Antibody Fv mutants against a DUF1090 family protein

The target was a DUF1090 family protein from Chitinibacteraceae, with this sequence: MKSTLVMMLLLSSCVALAEQYYQADPAKLAQLEAQRCAKLQKENNLINQRLSGNNKPYDIAKMKDRQKVLQADYAKFCTK

Our starting antibody Fv, numbered sequentially along each chain, was this: VH: QITLKESGPTLVKPTQTLTLTCTFSGFSSTTPGIAISWIRQPPGKALEWLASIYMEDIKAYNPSLKSRLTVTKDTSKNQVVLTMTNMDPVDTATYYCARSDTYSFDYWGQGTLVTVSS VL: DIQMTQSPSSLSTSVGDRVTITCRASQDIENSLAWYQQKPGKAPKLLIYDADTLQSGVASRFSGSGSGTDFTFTISSLQPEDVATYFCQQGWTSPDTFGQGTKLEIK

Backbone model:
């Protein structure tokens, strides 16, 4: 009886914490998504600015490959 | 588990050529934006970038040292080799290989101390 | 070459204190700045990249801010295991260059 009651109380507390943890705030989620998309655009714009300068082939190759990753992520998460 | 490890001689005489090997595991060296870099640190001094290799043969060298440096990669062995010619006592340092992710060095080997003396 | 100047050169403070270290670039590097921790006899460890982004597995008491030429690294509450040398690095223009470091000690 004691062990069963303690088990039930612990399980009830875990469920409440889990529900609180997973309870989404739609406005907060939209804000976080906007922040991710703004960061992706900011990095891509900085790479474009740098590419307009005089760069060595090593730096150009890395920046262009990084841009492909950024653009794929933006298409996946930011174009709805 | 991403690991990198430097190997090679720990004592080199002046004018000799240093050859260091970086053996890495836990990642593909052909992942976009990922490079292998060599960086050294003289005792008590700042870190100095030496060279990087991206993909198979896209390389960059520190301009102050570029005539002395060669970097090559063997992707099948997960190895990158640094060669530095005409060693001098001022080149005494700990030599690191590190993974570069676009603008920063996110994983480092433990380093190997190379002493240049007679 | 882009010179990276850190301040202070050394710092001695107490557990629980807020620590602030600055890094200045000799020209605009946008957000291409990283912060590293190095303990004696160990390789550097990346803490912060892109000026303000925490590396995976790094404690949340570490943070970075700034853009352009002026950058700040902060430890919100100093812990005993944070005794180390900290330094910045720019990755904007080859050659990549590092700050001279800030040696952090506990009083």
């Amino acid at each position: 009886m004691k062990s069963t009651l303690v088990m039930m109380l612990l399980l009830s507390s875990c469920v409440a914490l889990a529900e609180q943890y997973y309870q989404a705030d739609p406005a907060k989620l939209a804000q976080l998504e906007a922040q991710r998309c703004a960061k992706l655009q900011k990095e891509n714009n900085l790479i474009n600015q740098r590419l307009s300068g005089n760069n060595k082939p090593y730096d150009i190759a890395k920046m262009k490959d990084r841009q492909k990753v950024l653009q794929a992520d933006y298409a996946k998460f930011c174009t709805k | 588990q991403i690991t990198l490890k430097e190997s090679g001689p720990t004592l080199v005489k002046p004018t000799q050529t240093l050859t260091l090997t970086c053996t890495f595991s836990g990642f593909s060296s052909t992942t976009p934006g990922i490079a292998i870099s060599w960086i050294r640190q003289p005792p008590g001094k700042a870190l100095e970038w030496l060279a990087s290799i991206y993909m198979e043969d896209i390389k960059a060298y520190n301009p102050s040292l570029k005539s002395r440096l060669t970097v090559t990669k063997d992707t099948s062995k997960n190895q990158v080799v640094l060669t530095m010619t005409n060693m001098d006592p001022v080149d005494t340092a700990t030599y690191y290989c590190a993974r570069s992710d676009t603008y920063s060095f996110d994983y480092w080997g433990q380093g190997t101390l190379v002493t240049v003396s007679s | 070459d882009i010179q990276m100047t850190q301040s202070p050169s050394s710092l001695s403070t107490s557990v629980g204190d807020r620590v602030t270290i600055t890094c200045r670039a000799s020209q605009d590097i946008e957000n291409s700045l990283a912060w590293y921790q190095q303990k004696p006899g160990k390789a550097p460890k990346l803490l912060i990249y892109d000026a303000d982004t925490l590396q995976s597995g790094v404690a949340s008491r570490f943070s970075g801010s700034g853009s352009g030429t002026d950058f700040t690294f902060t430890i919100s509450s100093l812990q005993p295991e944070d005794v180390a040398t900290y330094f910045c690095q720019q990755g904007w223009t080859s050659p990549d260059t590092f700050g001279q470091g800030t040696k952090l000690e506990i009083k």

Every structure and binding effect that follows was computed, and none was measured.

In terms of predicted binding, heavy-chain Pro32Lys left the antibody on par with its parent, the best design so far. In CDR-H1, the proline had rested against target Asp65. The lysine, rather than pairing with that acid, ended up near the like charge of target Lys68, at no evident cost. The proline stayed.

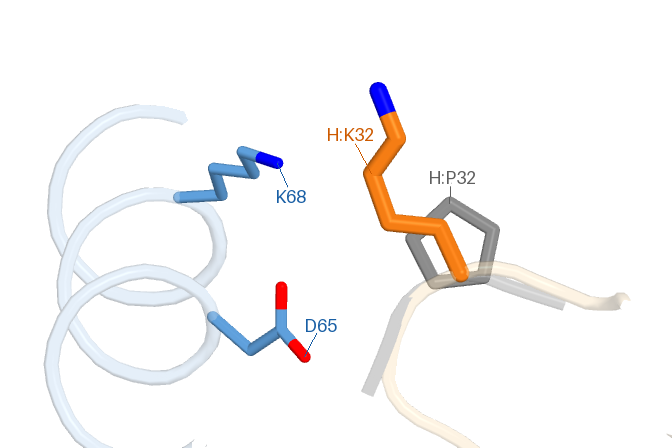
Heavy-chain Pro32Lys near target Asp65 and Lys68, with the old side chain gray, the new one orange and target residues blue. Only one of the repeated predictions is pictured each time, with dashes for its possible hydrogen bonds; only those that persist from model to model count as bonds in the text.

Per the model, heavy-chain Ser52Leu/light-chain Ser94Lys probably impaired recognition of the target. Ser52 in CDR-H2 had hydrogen-bonded to target Tyr58, and Ser94 in CDR-L3 to target Asp59. Larger side chains may have crowded these spots, but the mutant could not be placed reliably, and neither mutation could be blamed alone. Both were dropped.

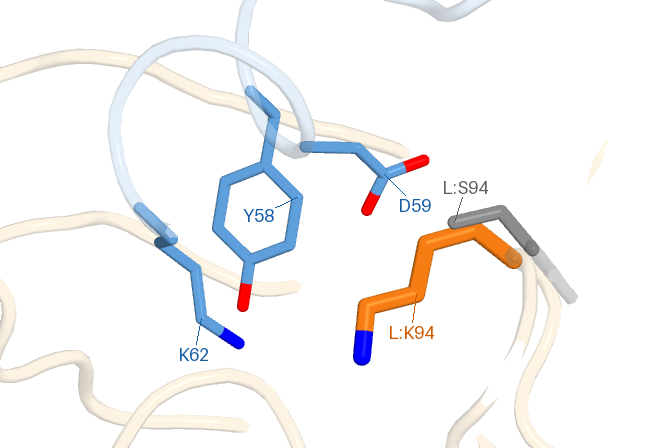
Light-chain Ser94Lys, overlaid on the parent's pose, with target Tyr58, Asp59 and Lys62.

Where light-chain Glu30Ser was made, predicted affinity climbed sharply. The CDR-L1 glutamate had leaned on target Leu46, whereas serine only grazed that leucine and nearby Glu43. The antibody shifted, so that heavy-chain Tyr103 packed against and hydrogen-bonded to target Glu43, and light-chain Asp52 formed a salt bridge with target Lys39. Removing a long, charged side chain plausibly let the other loops settle in. This mutant became the parent.

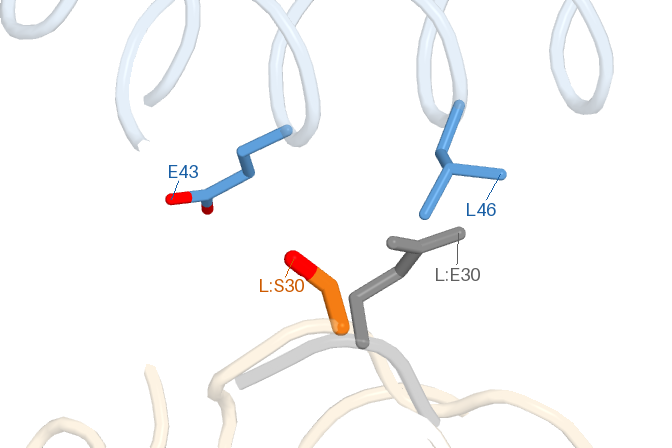
Light-chain Glu30Ser with target Glu43 and Leu46.

For modelled binding, light-chain Thr93Val came out level with the parent. Valine has threonine's shape without its hydroxyl, and this CDR-L3 residue went from hydrogen-bonding to target Arg50 to simply lying against it. Light-chain links to target Arg66 and Lys42 also disappeared, so the contacts did not explain the tolerance. Threonine was retained.

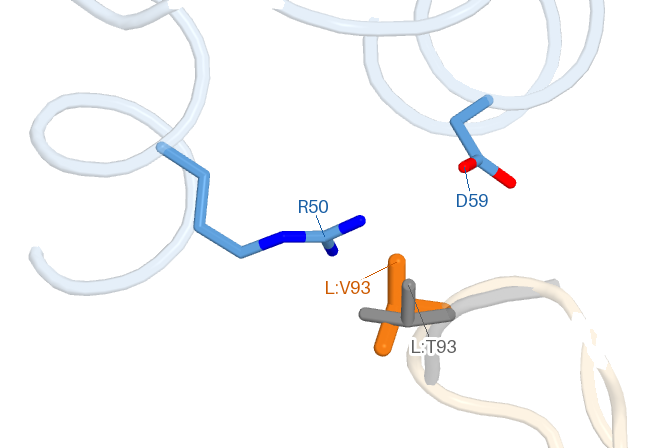
Light-chain Thr93Val with target Arg50 and Asp59.

According to the model, heavy-chain Ala60Phe/light-chain Asn31Lys probably left recognition intact. In CDR-H2, the phenylalanine extended alanine's contact with target Tyr58 to Pro57 and Ala61. In CDR-L1, a faint touch on target Glu43 gave way to a positive charge near target Lys39. The pose moved, gaining contacts at target Lys62 and losing others at Asp65. Gains and losses may have cancelled, and the parent stood.

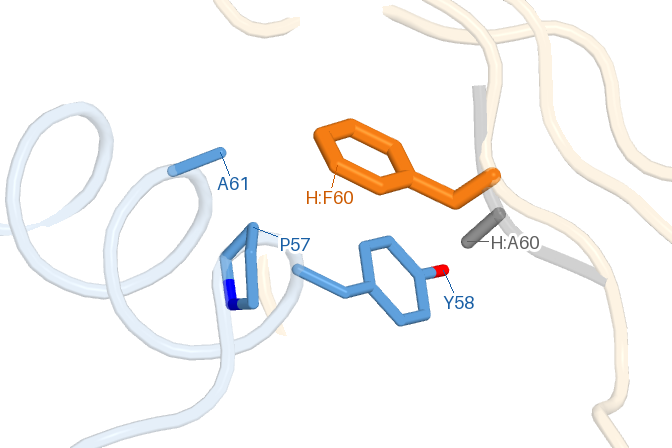
Heavy-chain Ala60Phe with target Pro57, Tyr58 and Ala61.

With light-chain Asn31Val, computed affinity rose. The asparagine had skimmed target Glu43, and valine did little more, brushing Glu43 and Arg66. The benefit therefore seemed indirect. Target Lys62 gained a salt bridge with light-chain Asp96 and a backbone hydrogen bond with light-chain Gly91. Target Asp65 traded packing against heavy-chain Pro32 for a bond to the backbone of Gly33, while target Lys42 lost its bond to light-chain Ser67. The valine was carried forward.

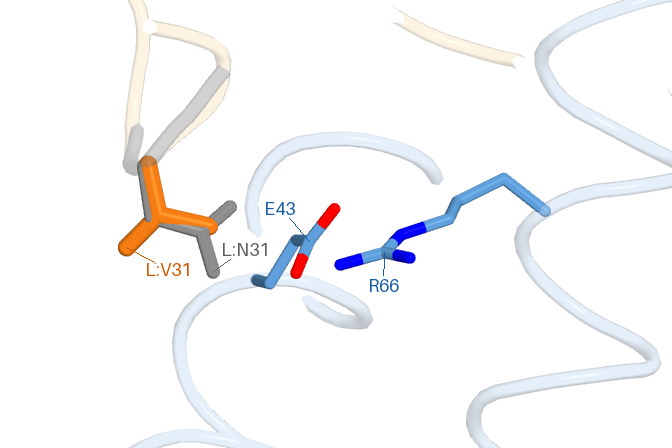
Light-chain Asn31Val with target Glu43 and Arg66.

As to predicted binding, light-chain Trp92Tyr made the antibody far inferior to the parent. This CDR-L3 tryptophan had spread across target Leu46, Ile47 and Arg50. Tyrosine kept only the packing and backbone bond at Arg50, its smaller ring apparently unable to cover the hydrophobic patch. The pose also changed, and heavy-chain Tyr103 let go of target Glu43. Tryptophan stayed.

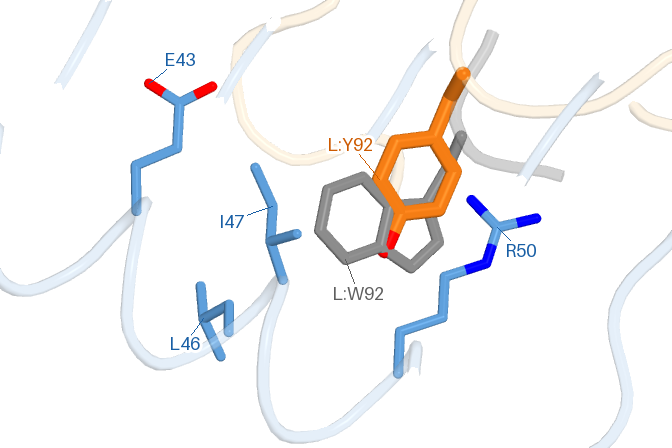
Light-chain Trp92Tyr with target Glu43, Leu46, Ile47 and Arg50.

Per the model, heavy-chain Ala60Ile probably damaged recognition severely, and it was discarded. Alanine had sat against target Tyr58, but the isoleucine mutant gave no dependable structure. Since phenylalanine had been tolerated here in an earlier double mutant, the trouble may have been branching close to the backbone more than size itself.

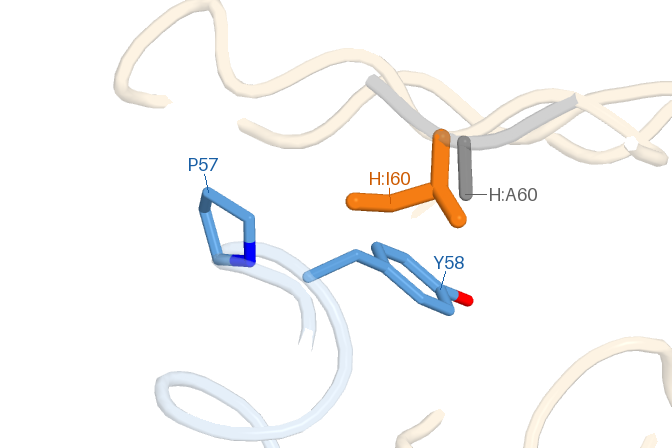
Heavy-chain Ala60Ile, overlaid on the parent's pose, with target Pro57 and Tyr58.

Where heavy-chain Pro32Thr/light-chain Ser94Gln was made, expected affinity fell steeply. Threonine lay against target Asp65 and Val69, where proline had only grazed Asp65. The serine, however, had held target Lys56 and Asp59 through side-chain and backbone hydrogen bonds, and glutamine merely rested on them. As the antibody shifted, the salt bridge to target Lys62 broke too. Losing the serine's network was the likelier cause, though it was not isolated. Neither mutation was kept.

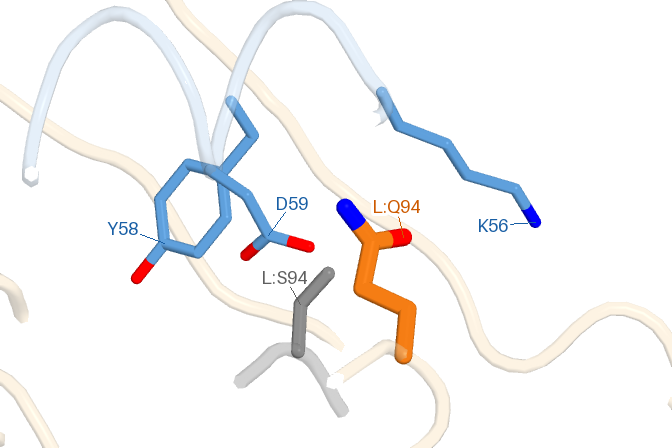
Light-chain Ser94Gln with target Lys56, Tyr58 and Asp59.

In computed binding, light-chain Ser30Arg put the antibody far below the parent. Serine had sat lightly beside target Glu43 and Leu46, and with arginine no trustworthy pose emerged. Glutamate and arginine, opposite in charge, had now both fared much worse than serine, which suggested that this position needed something small. Serine remained.

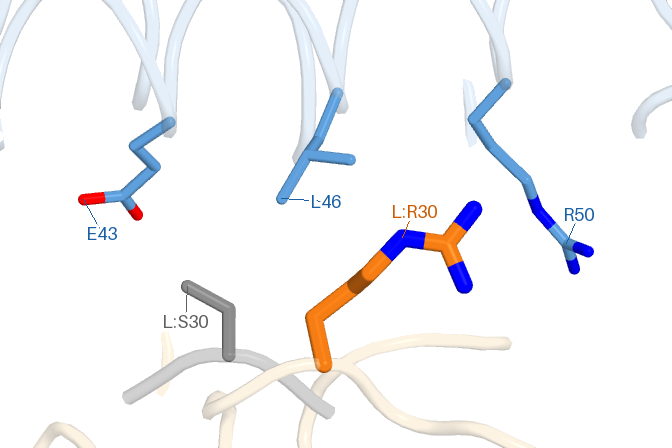
Light-chain Ser30Arg with target Glu43, Leu46 and Arg50.

The model indicated that heavy-chain Pro32Tyr probably left recognition unchanged. Proline had scarcely reached target Asp65, while tyrosine hydrogen-bonded to it and lay against both it and target Lys68. As with lysine earlier, this side chain seemed to matter little, despite the added contacts, and the parent was kept.

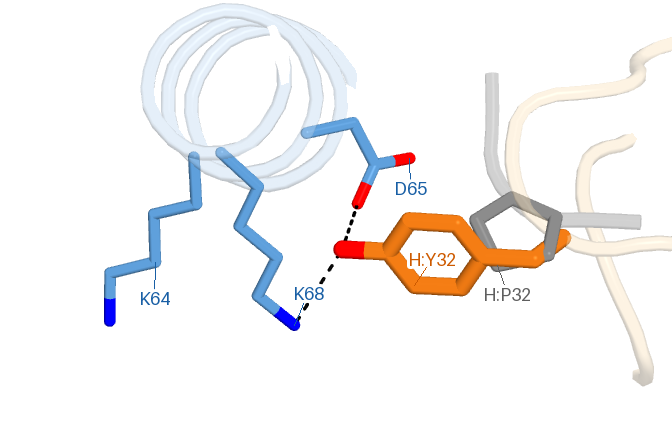
Heavy-chain Pro32Tyr with target Lys64, Asp65 and Lys68.

With heavy-chain Tyr54Leu/Met55Tyr, predicted affinity climbed. In CDR-H2, Tyr54 had both packed against target Tyr58 and Ala61 and hydrogen-bonded to target Asp65, while Met55 had no lasting contact. Now leucine nestled against target Tyr58 and Lys62, and the new tyrosine took over the bond to Asp65. Sharing the work may have outweighed two drawbacks: target Asp65 lost its bond to heavy-chain Gly33 and had the like-charged heavy-chain Glu56 nearby. The pair went forward together as the new parent.

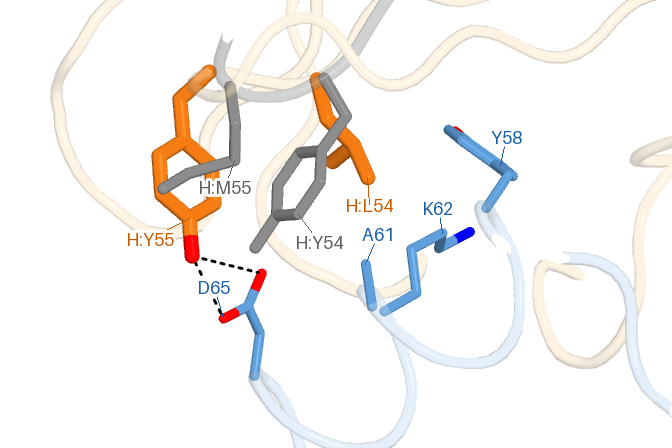
Heavy-chain Tyr54Leu/Met55Tyr with target Tyr58, Ala61, Lys62 and Asp65.

In terms of modelled binding, heavy-chain Leu54Glu/light-chain Asp28Gly was on par with the parent. Glutamate kept leucine's contact with target Tyr58, lost Lys62 and approached the negative charge of Asp65. The CDR-L1 glycine gave up only a marginal contact with target Leu46. New packing by heavy-chain Thr102 and Tyr103 may have compensated. This pair was not adopted.

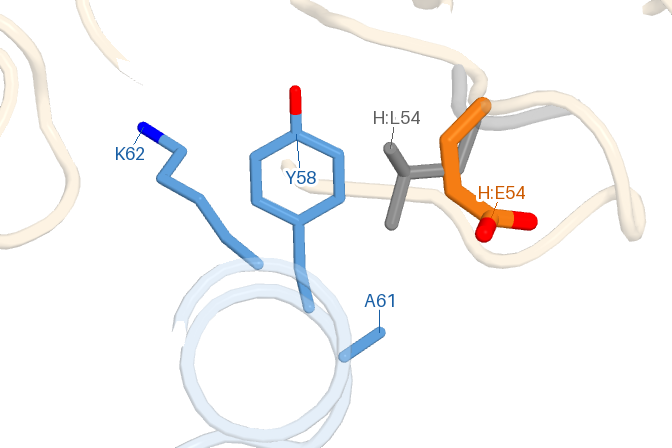
Heavy-chain Leu54Glu with target Tyr58, Ala61 and Lys62.

Per the model, heavy-chain Ala60Phe/light-chain Ser94His probably impaired recognition greatly, and it was set aside. Both original residues had touched target Tyr58, and the mutant's placement was too uncertain to read. Given the earlier tolerance of phenylalanine, suspicion fell on losing the serine's bonds to target Lys56 and Asp59, although two rings might also have crowded Tyr58.

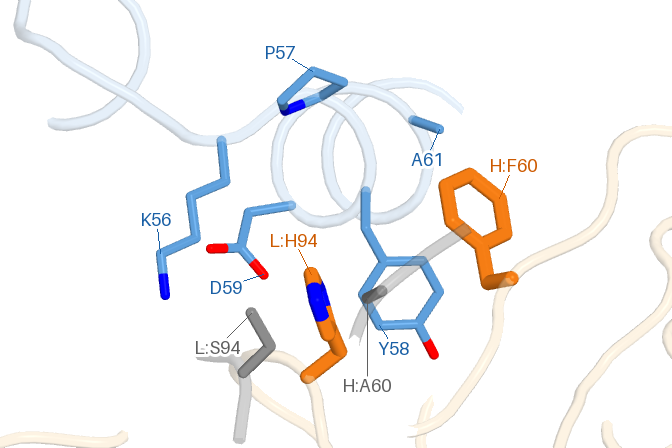
Heavy-chain Ala60Phe/light-chain Ser94His with target Lys56, Pro57, Tyr58, Asp59 and Ala61.

Where heavy-chain Thr102Trp was made, computed affinity dropped sharply. This CDR-H3 threonine had made a backbone hydrogen bond to target Lys62 and leaned on Arg66. Tryptophan covered target Asp65, Arg66 and Val69 but lost that bond, and hydrogen bonds to target Tyr58 and Lys56 went as well. Its bulk may have disturbed the fit across the interface. Threonine stayed.

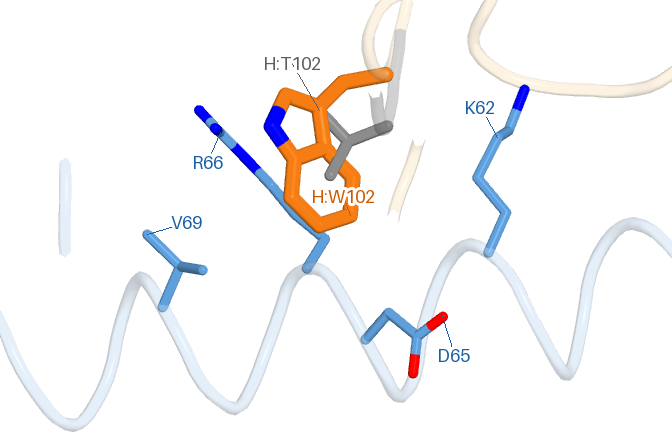
Heavy-chain Thr102Trp with target Lys62, Asp65, Arg66 and Val69.

The best design overall thus combined light-chain Glu30Ser/Asn31Val with heavy-chain Tyr54Leu/Met55Tyr. It was predicted to bind far better than the start, through a confidently modelled interface, and had this sequence: VH: QITLKESGPTLVKPTQTLTLTCTFSGFSSTTPGIAISWIRQPPGKALEWLASILYEDIKAYNPSLKSRLTVTKDTSKNQVVLTMTNMDPVDTATYYCARSDTYSFDYWGQGTLVTVSS VL: DIQMTQSPSSLSTSVGDRVTITCRASQDISVSLAWYQQKPGKAPKLLIYDADTLQSGVASRFSGSGSGTDFTFTISSLQPEDVATYFCQQGWTSPDTFGQGTKLEIK

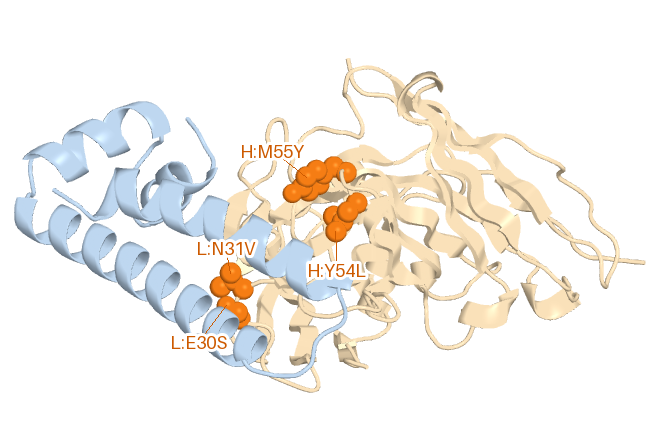
The final complex, with the target pale blue, the antibody pale orange and side chains that differ from the start as orange spheres.

So what did this target want? On the light chain, the predictions favored a broad aromatic at 92 over target Leu46, Ile47 and Arg50, and a small hydrogen-bonding serine at 94 for target Lys56 and Asp59. They preferred a small residue at 30 and valine at 31, with aspartates at 50, 52 and 96 meeting target Arg66, Lys39 and Lys62.

On the heavy chain, they favored compact Ser52 and Ala60 beside target Tyr58, leucine at 54 paired with a tyrosine at 55 that reached target Asp65, a modest threonine at 102, and Tyr103 bonded to target Glu43. They argued against long charged residues at light-chain 30, a smaller ring at light-chain 92, isoleucine at heavy-chain 60, great bulk at heavy-chain 102 and, from double mutants only, larger residues at light-chain 94. Extra packing was a poor trade when it cost the hydrogen bonds around target Lys56, Tyr58 and Asp59.